Nanobody recognition of bacterial nitrogen regulatory protein P-II

Target, nitrogen regulatory protein P-II: MKLLFIIYDVDFDEDVMEMLNSLGITGFTKWDRVLGKGKNSEPRLDNPVWPGFKCAVAAVISDDDQERTLEDLKKFSLRLDGKGFKVFVLPVLTVI

Starting nanobody, numbered sequentially like the target: QVQLQESGGGLVQAGGSLRLSCAASGNNVRFVAMGWYRQAPGKERELVAGIYRRGITFYADSVKGRFTISRDNAKNTVYLQMNSLKPEDTAVYYCAVRVRFLEDLGKFEDYWGQGTQVTVSS

A model of the two together, with the target as the first chain:
């Protein structure tokens, strides 16, 4: 079993939810509003100031689903050039 | 091309209510965030309220509890219900939207409406 911990800019929330649904990931915990400070964030001073917060998702996936799931998550990250979307994959020894 | 059509401004007495609407249209875009800014004479434009597509909202402290933002995703329309209006709410109110182009996941652009005057008389 693996734990997916996904942290992303709120701007991508619908895209992330659609991707989780297409992957069959229906059981997850979501934090709709978290604060984070990124090392590589660029200021966007010529745009309207929208409150900058992130979403987070935690989901447990089976090892059988891992290859397809990680492939799709990597494709999404590559389309964003790694900006505003991070996935941490952690081993899970047991779930109670 | 993104187009914004605002409506609902006008003159109202203090304690009254107004409802602003902004209908957005555009090809091959997703309206990620929609909201309202305002600018009073001699002041900088400030955020009033915003709403993300999945319903996450935010408000300036000065309007919390008096204003309610909502959106209809099928019509790409954002609404601002303004209750208990005060003379200090007098400003030009601008619809603002953040779009993402469907072909370029990492590209966001922001668009402004032409503004609608809200005047609250004492």
């Amino acid at each position: 079993m693996k734990l997916l911990f996904i942290i992303y800019d709120v701007d991508f929330d619908e895209d992330v939810m659609e991707m989780l649904n297409s992957l069959g990931i229906t059981g997850f915990t979501k934090w709709d509003r978290v604060l984070g400070k990124g090392k590589n964030s660029e200021p966007r001073l010529d745009n309207p100031v929208w409150p900058g917060f992130k979403c987070a998702v935690a989901a447990v996936i089976s090892d059988d689903d891992q290859e397809r799931t990680l492939e799709d998550l990597k494709k999404f990250s590559l389309r964003l050039d790694g900006k505003g979307f991070k996935v941490f994959v952690l081993p899970v020894l047991t779930v109670i | 091309q993104v187009q914004l059509q605002e409506s609902g401004g006008g003159l109202v007495q203090a304690g009254g209510s107004l409802r602003l609407s902004c209908a957005a249209s555009g090809n091959n875009v997703r309206f990620v965030a929609m909201g309202w800014y305002r600018q009073a004479p001699g002041k900088e434009r400030e955020l009033v309220a915003g709403i993300y597509r999945r319903g996450i909202t935010f408000y300036a402290d000065s309007v919390k509890g008096r204003f309610t933002i909502s959106r209809d995703n099928a019509k790409n329309t954002v609404y601002l219900q303004m209750n208990s209006l005060k003379p200090e709410d007098t400003a030009v109110y601008y619809c603002a939207v953040r779009v993402r182009f469907l072909e370029d996941l990492g590209k966001f652009e922001d668009y402004w409406g032409q503004g609608t005057q809200v005047t609250v008389s004492s």

Every structure here is computed and every binding outcome is inferred from those structures, with nothing measured.

1. When introduced into the starting binder, Arg30His + Met34Trp + Phe58Gly is predicted to impair binding. The variant has no reliable placement on the target. Originally, binder Arg30 in CDR1 forms salt bridges with target Asp15 and Glu18, and binder Phe58 in CDR2 rests against target Trp50 and Pro51. Losing charge and aromatic surface may both matter, as may the added bulk at position 34.

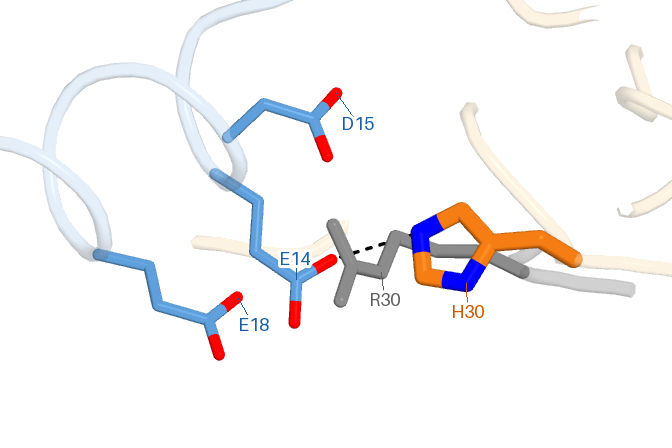
Arg30His near target Glu14, Asp15 and Glu18, with the old side chain gray, the new one orange and target residues blue. In every panel, a dashed line is a polar contact in that particular model; the discussion ignores those that don't recur across predictions.

2. Versus the starting design, the Arg30Asn + Tyr52Phe + Leu105Phe variant is probably an equally good binder. Binder Asn30 exchanges the salt bridges for a hydrogen bond to target Glu14. Binder Phe52 keeps target Val10 but loses target Phe53, which binder Phe58 picks up, while Phe105 in CDR3 meets the same partners as leucine. Arg30 thus appears replaceable in this setting. The starting design is retained.

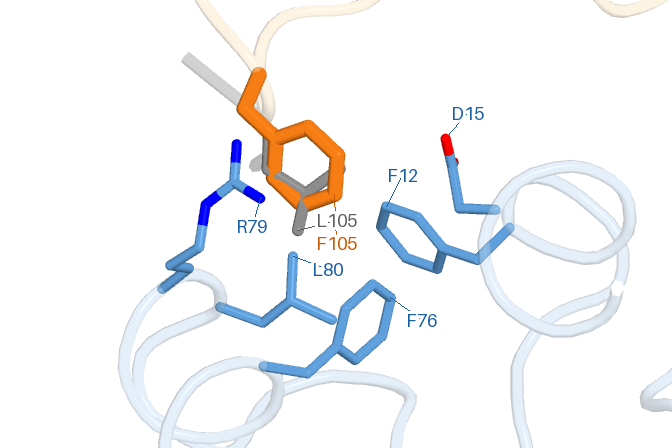
Leu105Phe beside target Phe12, Asp15, Phe76, Arg79 and Leu80.

3. Owing to Arg30Thr + Arg54Asn + Phe58Asn, the modelled complex weakens, and no dependable binding geometry emerges. Binder Arg54 in CDR2 had paired with target Asp13 and lain along Glu14 and Met17. Stripping positive charge from an acidic surface is a plausible cause, but so is replacing the binder's hydrophobic Phe58 with a small amide.

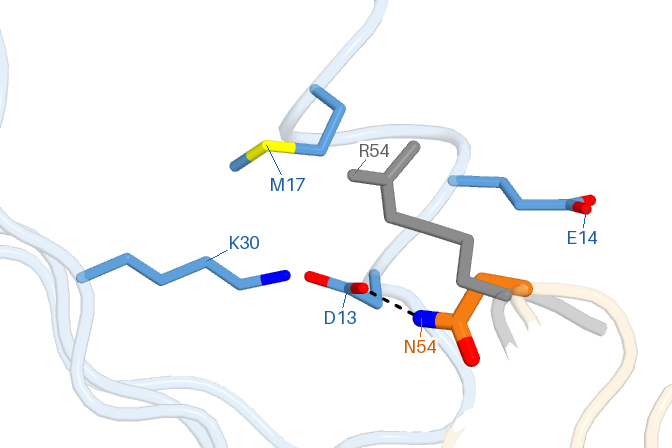
Arg54Asn near target Asp13, Glu14, Met17 and Lys30.

4. The binder bearing Ala33Val + Tyr52Trp + Leu105Ile is predicted to outperform the starting design and becomes the best design so far. Binder Trp52 keeps target Val10 and Phe53, reaches Pro51 and hydrogen-bonds to Asp11. An indole suits this mixed surface, offering a broad nonpolar face and a hydrogen-bond donor. Binder Val33 still touches target Trp50, now joined by framework Leu47, and Ile105 keeps leucine's partners. The gain belongs to the mutations jointly.

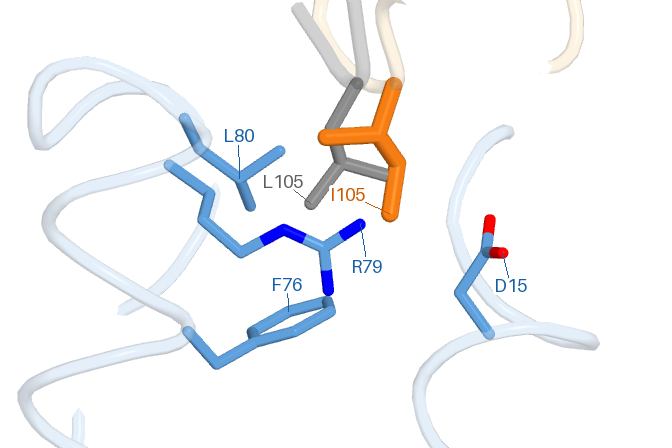
Leu105Ile beside target Asp15, Phe76, Arg79 and Leu80.

5. In this new background, Trp52Leu + Arg54Asn + Ile105Trp is predicted to impair binding. Binder Leu52 retains only target Val10, and binder Asn54 reduces the salt bridge with target Asp13 to a hydrogen bond. Trp105 finds no new partner for its bulk, so little seems to offset the CDR2 losses.

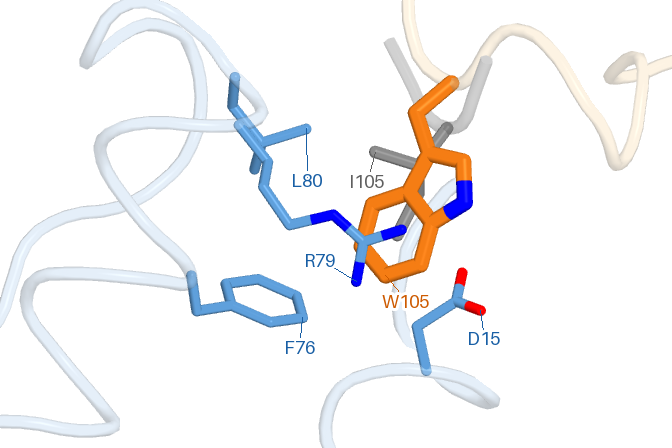
Ile105Trp beside target Asp15, Phe76, Arg79 and Leu80.

6. Versus the best design so far, the Gly50Leu + Trp52Phe + Ala96Gly variant is probably the weaker binder. Binder Leu50 reaches target Trp50, but binder Leu47 and Gly96 lose it, suggesting that the new leucine displaces existing packing. Binder Phe52, lacking a donor, gives up the hydrogen bond to target Asp11 and also loses target Pro51.

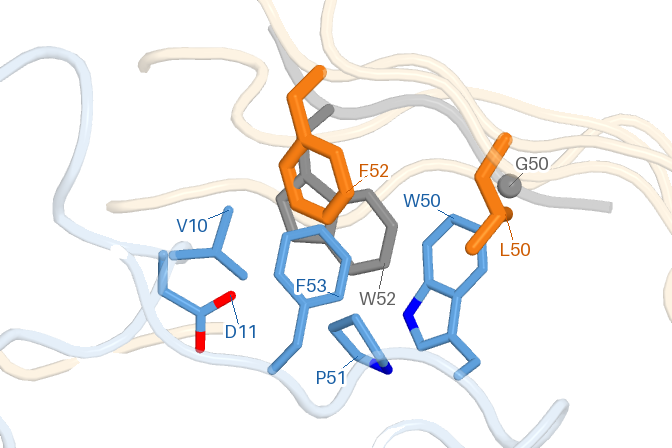
Trp52Phe and Gly50Leu near target Val10, Asp11, Trp50, Pro51 and Phe53.

7. Owing to Ile56Leu + Gly106Ser + Phe108Trp, the modelled complex strengthens, and all three mutations are carried forward. Binder Leu56 in CDR2 trades target Asp32 for Arg33. In CDR3, Ser106 settles against target Leu80 and Arg100 gains a salt bridge with target Asp11. Yet binder Trp108 leaves target Asp11 and Phe12, and binder Arg30 loses target Glu18, so the contacts only partly explain the gain.

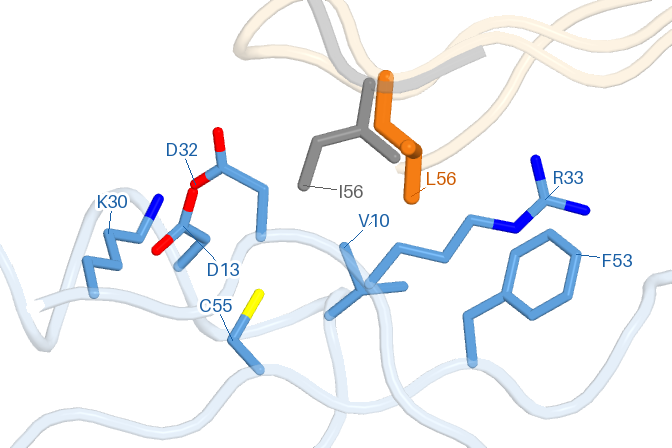
Ile56Leu among target Val10, Asp32, Arg33 and Phe53.

8. The binder bearing Arg100Gln + Glu103Ser + Trp108Phe is predicted to outperform the best design so far and takes its place. The restored binder Phe108 returns to target Asp11 and Phe12, which Arg100 had occupied, while Gln100 hydrogen-bonds to target Asp15. Binder Arg30 regains its salt bridge to target Glu18. Position 103 makes no lasting contact before or after, though removing its negative charge may help near an acidic target.

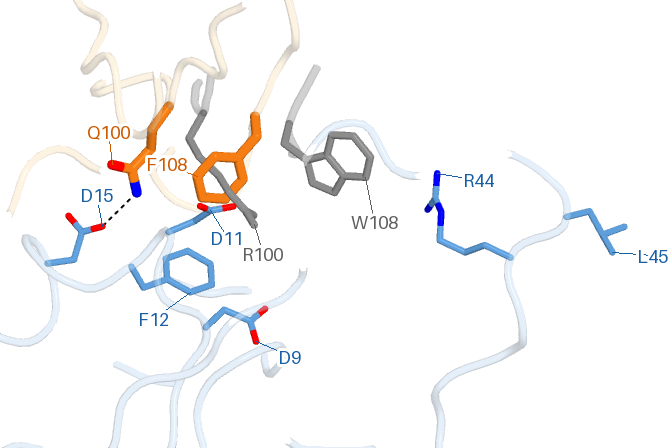
Arg100Gln and Trp108Phe near target Asp11, Phe12, Asp15 and Arg44.

9. When introduced into this binder, Arg30Asn + Arg54Trp + Asp110Ala is predicted to impair binding severely, so the round 8 design stays. Binder Asn30 disengages, and binder Trp54 touches target Val10, Asp13, Asp32 and Cys55 but cannot form a salt bridge. Ala110 in CDR3 loses the hydrogen bond to target Trp50. Since Asn30 was tolerated in round 2, its partner mutations or the changed background probably matter.

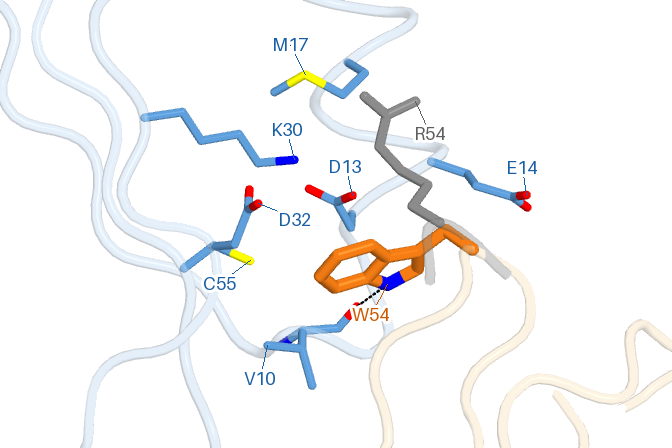
Arg54Trp among target Val10, Asp13, Glu14, Met17, Asp32 and Cys55.

10. Versus the best design so far, the Leu56Arg + Phe58Met + Arg98Tyr variant is probably a much weaker binder. Binder Arg56 brings positive charge close to target Arg33, and binder Met58 loses target Phe53. In CDR3, Tyr98 still touches target Trp50 but replaces the salt bridge to Asp11 with a hydrogen bond. Binder Trp52 also loses its bond to that aspartate, suggesting wider disruption.

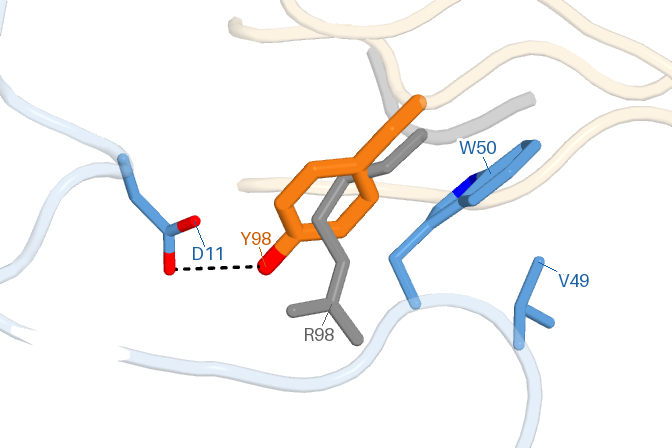
Arg98Tyr beside target Asp11, Val49 and Trp50.

11. Owing to Arg30Lys + Val32Pro + Leu56Arg, the modelled complex weakens greatly. Binder Lys30 pairs with target Glu14 and Asp15 but misses Glu18, and binder Arg56 gains a hydrogen bond to the backbone of target Asp32. These modest changes hardly explain the size of the loss. Pro32 still touches target Asp11 but may strain the CDR1 backbone.

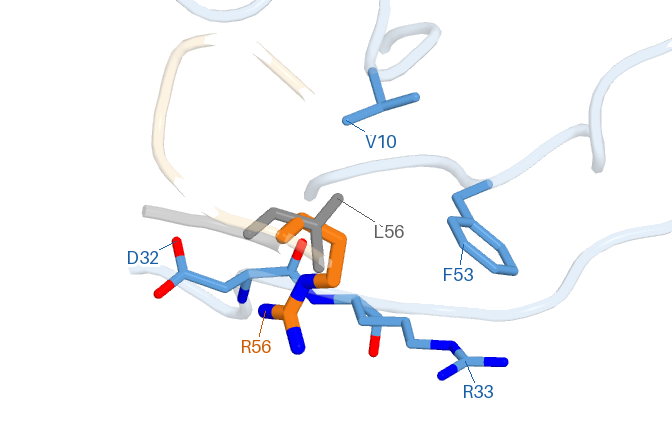
Leu56Arg near target Val10, Asp32, Arg33 and Phe53.

12. The binder bearing Val32Met + Val97Leu + Phe108Tyr is predicted to fall far short of the best design so far. Binder Met32 and Leu97 behave much like the valines, but Tyr108 leaves target Asp11 and Phe12, perhaps because its hydroxyl fits poorly there. The hydrogen bond from binder Gln100 to target Asp15 also disappears.

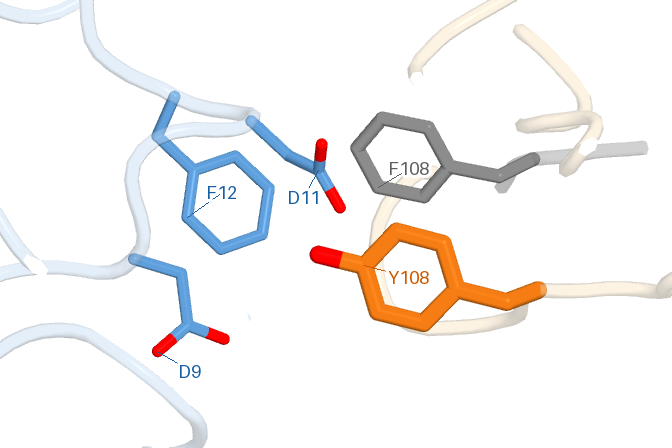
Phe108Tyr near target Asp9, Asp11 and Phe12.

13. When introduced into the binder, Arg30His + Gly35Tyr + Ile105Asn is predicted to impair binding severely, leaving its position on the target uncertain. Binder Gly35 had just grazed target Trp50, where a tyrosine may lack room. Asn105 offers a polar group where isoleucine met target Leu80, and the largely neutral His30 is a poor match for the target's carboxylates.

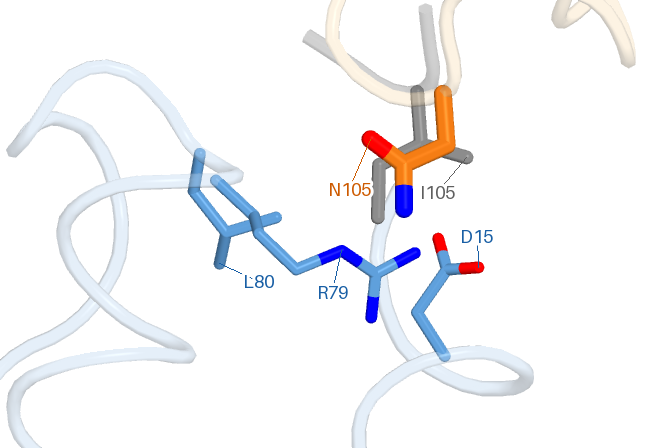
Ile105Asn, laid onto the earlier design's pose, near target Asp15, Arg79 and Leu80.

14. Versus the best design so far, the Arg30Thr + Trp52Phe + Arg54Lys variant is probably a far weaker binder. Binder Thr30 forfeits the salt bridges, and binder Phe52 again loses target Asp11 and Pro51. Binder Lys54 remains near the like-charged target Lys30 without engaging Asp13, Glu14 or Met17, which suggests that arginine's reach and shape matter alongside its charge.

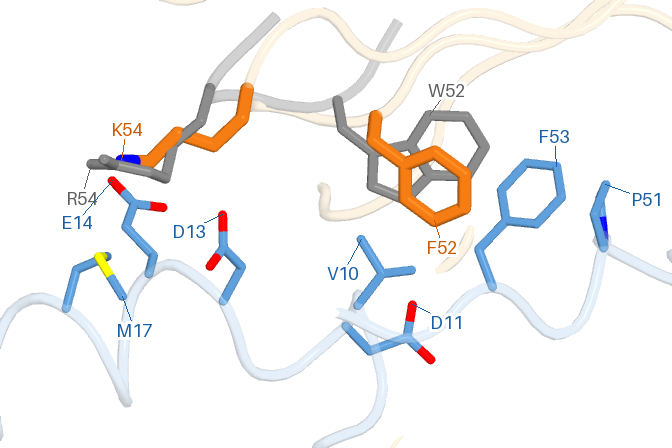
Arg54Lys and Trp52Phe near target Val10, Asp11, Asp13, Glu14, Met17, Pro51 and Phe53.

15. Owing to Gly35Ile + Val97Pro + Phe108Val, the modelled complex weakens sharply. Binder Ile35 and Pro97 lose their predecessors' faint contact with target Trp50, and the smaller Val108 keeps target Phe12 but not Asp11. The unchanged binder Leu47 and Trp52 also shed contacts, so the binding surface may have shifted.

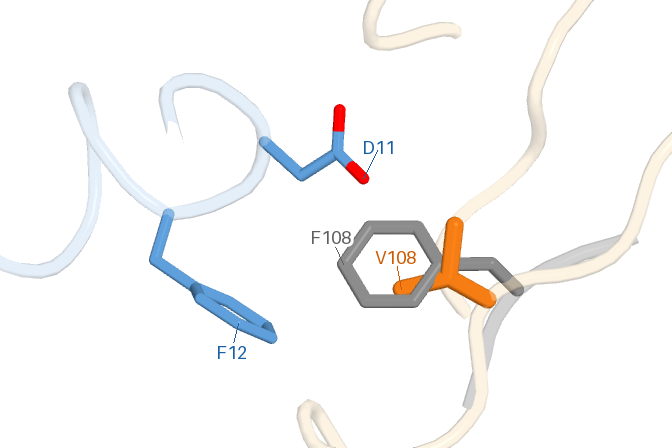
Phe108Val beside target Asp11 and Phe12.

16. The binder bearing Trp52Val + Leu56Met + Ile105Trp is predicted to underperform the best design so far by a wide margin. Binder Met56 adds target Asp32, and binder Trp105 adds target Phe12 and Phe76, but Val52 retains only target Val10. Extra contact elsewhere apparently does not make up for the missing indole.

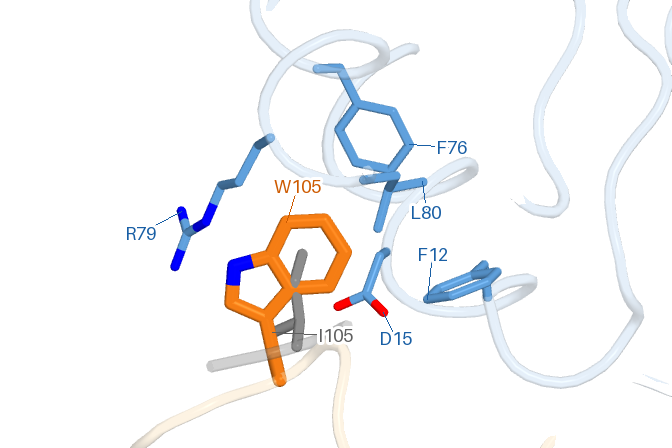
Ile105Trp among target Phe12, Asp15, Phe76, Arg79 and Leu80.

17. When introduced into the binder, Gly50Arg + Arg54Gly + Asp110Thr is predicted to impair binding heavily. Binder Arg50 occupies target Trp50 and Pro51 while binder Leu47 loses both, echoing the displacement in round 6. Binder Gly54 abandons target Asp13, Glu14 and Met17, although Thr110 preserves a hydrogen bond to target Trp50.

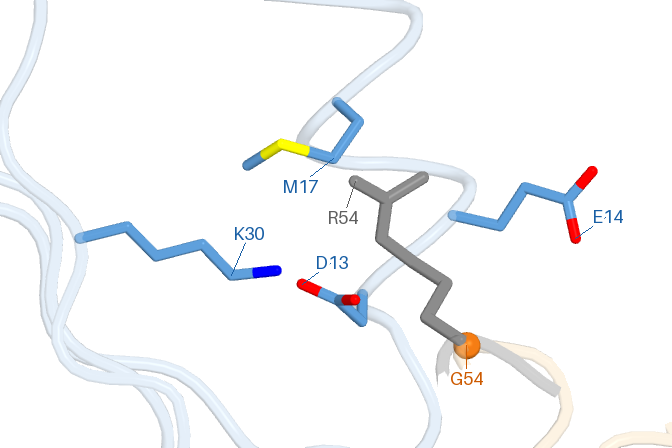
Arg54Gly near target Asp13, Glu14, Met17 and Lys30.

18. Versus the best design so far, the Arg30Lys + Val32Asn + Ile105Tyr variant is probably the weaker binder. Binder Lys30 again misses target Glu18, while Asn32 stays against target Asp11. Binder Tyr105 trades target Arg79 for Phe76 and hydrogen-bonds to Asp15 as Gln100 lets go of it, so the new bond appears to be merely an exchange.

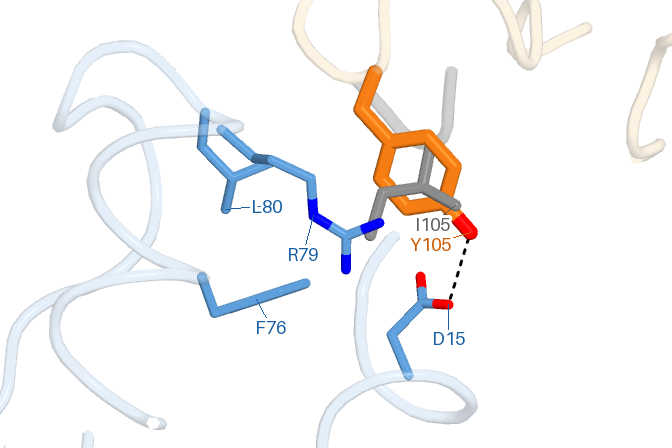
Ile105Tyr beside target Asp15, Phe76, Arg79 and Leu80.

The best design overall comes from round 8 and carries Ala33Val + Tyr52Trp + Ile56Leu + Arg100Gln + Glu103Ser + Leu105Ile + Gly106Ser. It is predicted to bind far better than the starting nanobody, with moderate confidence in the modelled interface.

Final sequence: QVQLQESGGGLVQAGGSLRLSCAASGNNVRFVVMGWYRQAPGKERELVAGIWRRGLTFYADSVKGRFTISRDNAKNTVYLQMNSLKPEDTAVYYCAVRVQFLSDISKFEDYWGQGTQVTVSS

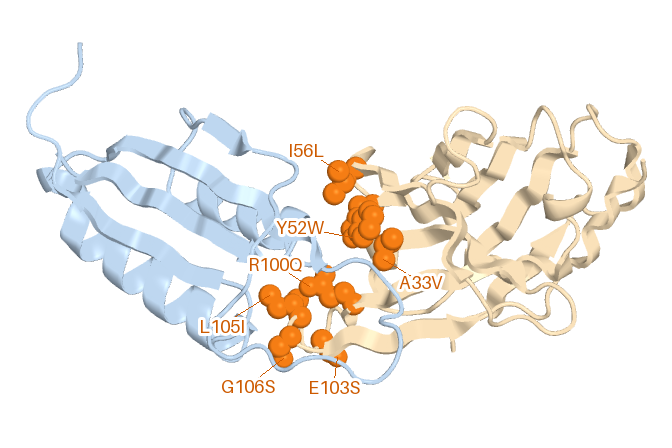
The whole final complex, with the target pale blue, the binder pale orange and the side chains that differ from the start as orange spheres.

Because the mutations came in groups, the preferences at individual positions are inferences. Against the target's acidic stretch, the predictions favor binder arginines: Arg98 for Asp11, Arg54 for Asp13, Arg53 for Glu14, and Arg30 for Glu14, Asp15 and Glu18. Arg30 can be replaced in at least one setting, whereas every variant lacking Arg54 fares worse. A neutral glutamine serves at binder position 100.

On the target's nonpolar surfaces, the predictions favor binder Trp52, which spans Val10, Pro51 and Phe53 and hydrogen-bonds to Asp11, supported by binder Leu56 and Phe58. Target Trp50 is best surrounded by binder Val33, Leu47, Ala96 and Arg98, with a hydrogen bond from Asp110. Binder Phe108 suits target Asp11 and Phe12, and Ile105 with Ser106 suits target Leu80.

The predictions disfavor enlarging binder Gly35 or Gly50, shrinking Trp52, replacing Phe58, placing arginine at position 56 beside target Arg33, and introducing proline at position 32 or 97.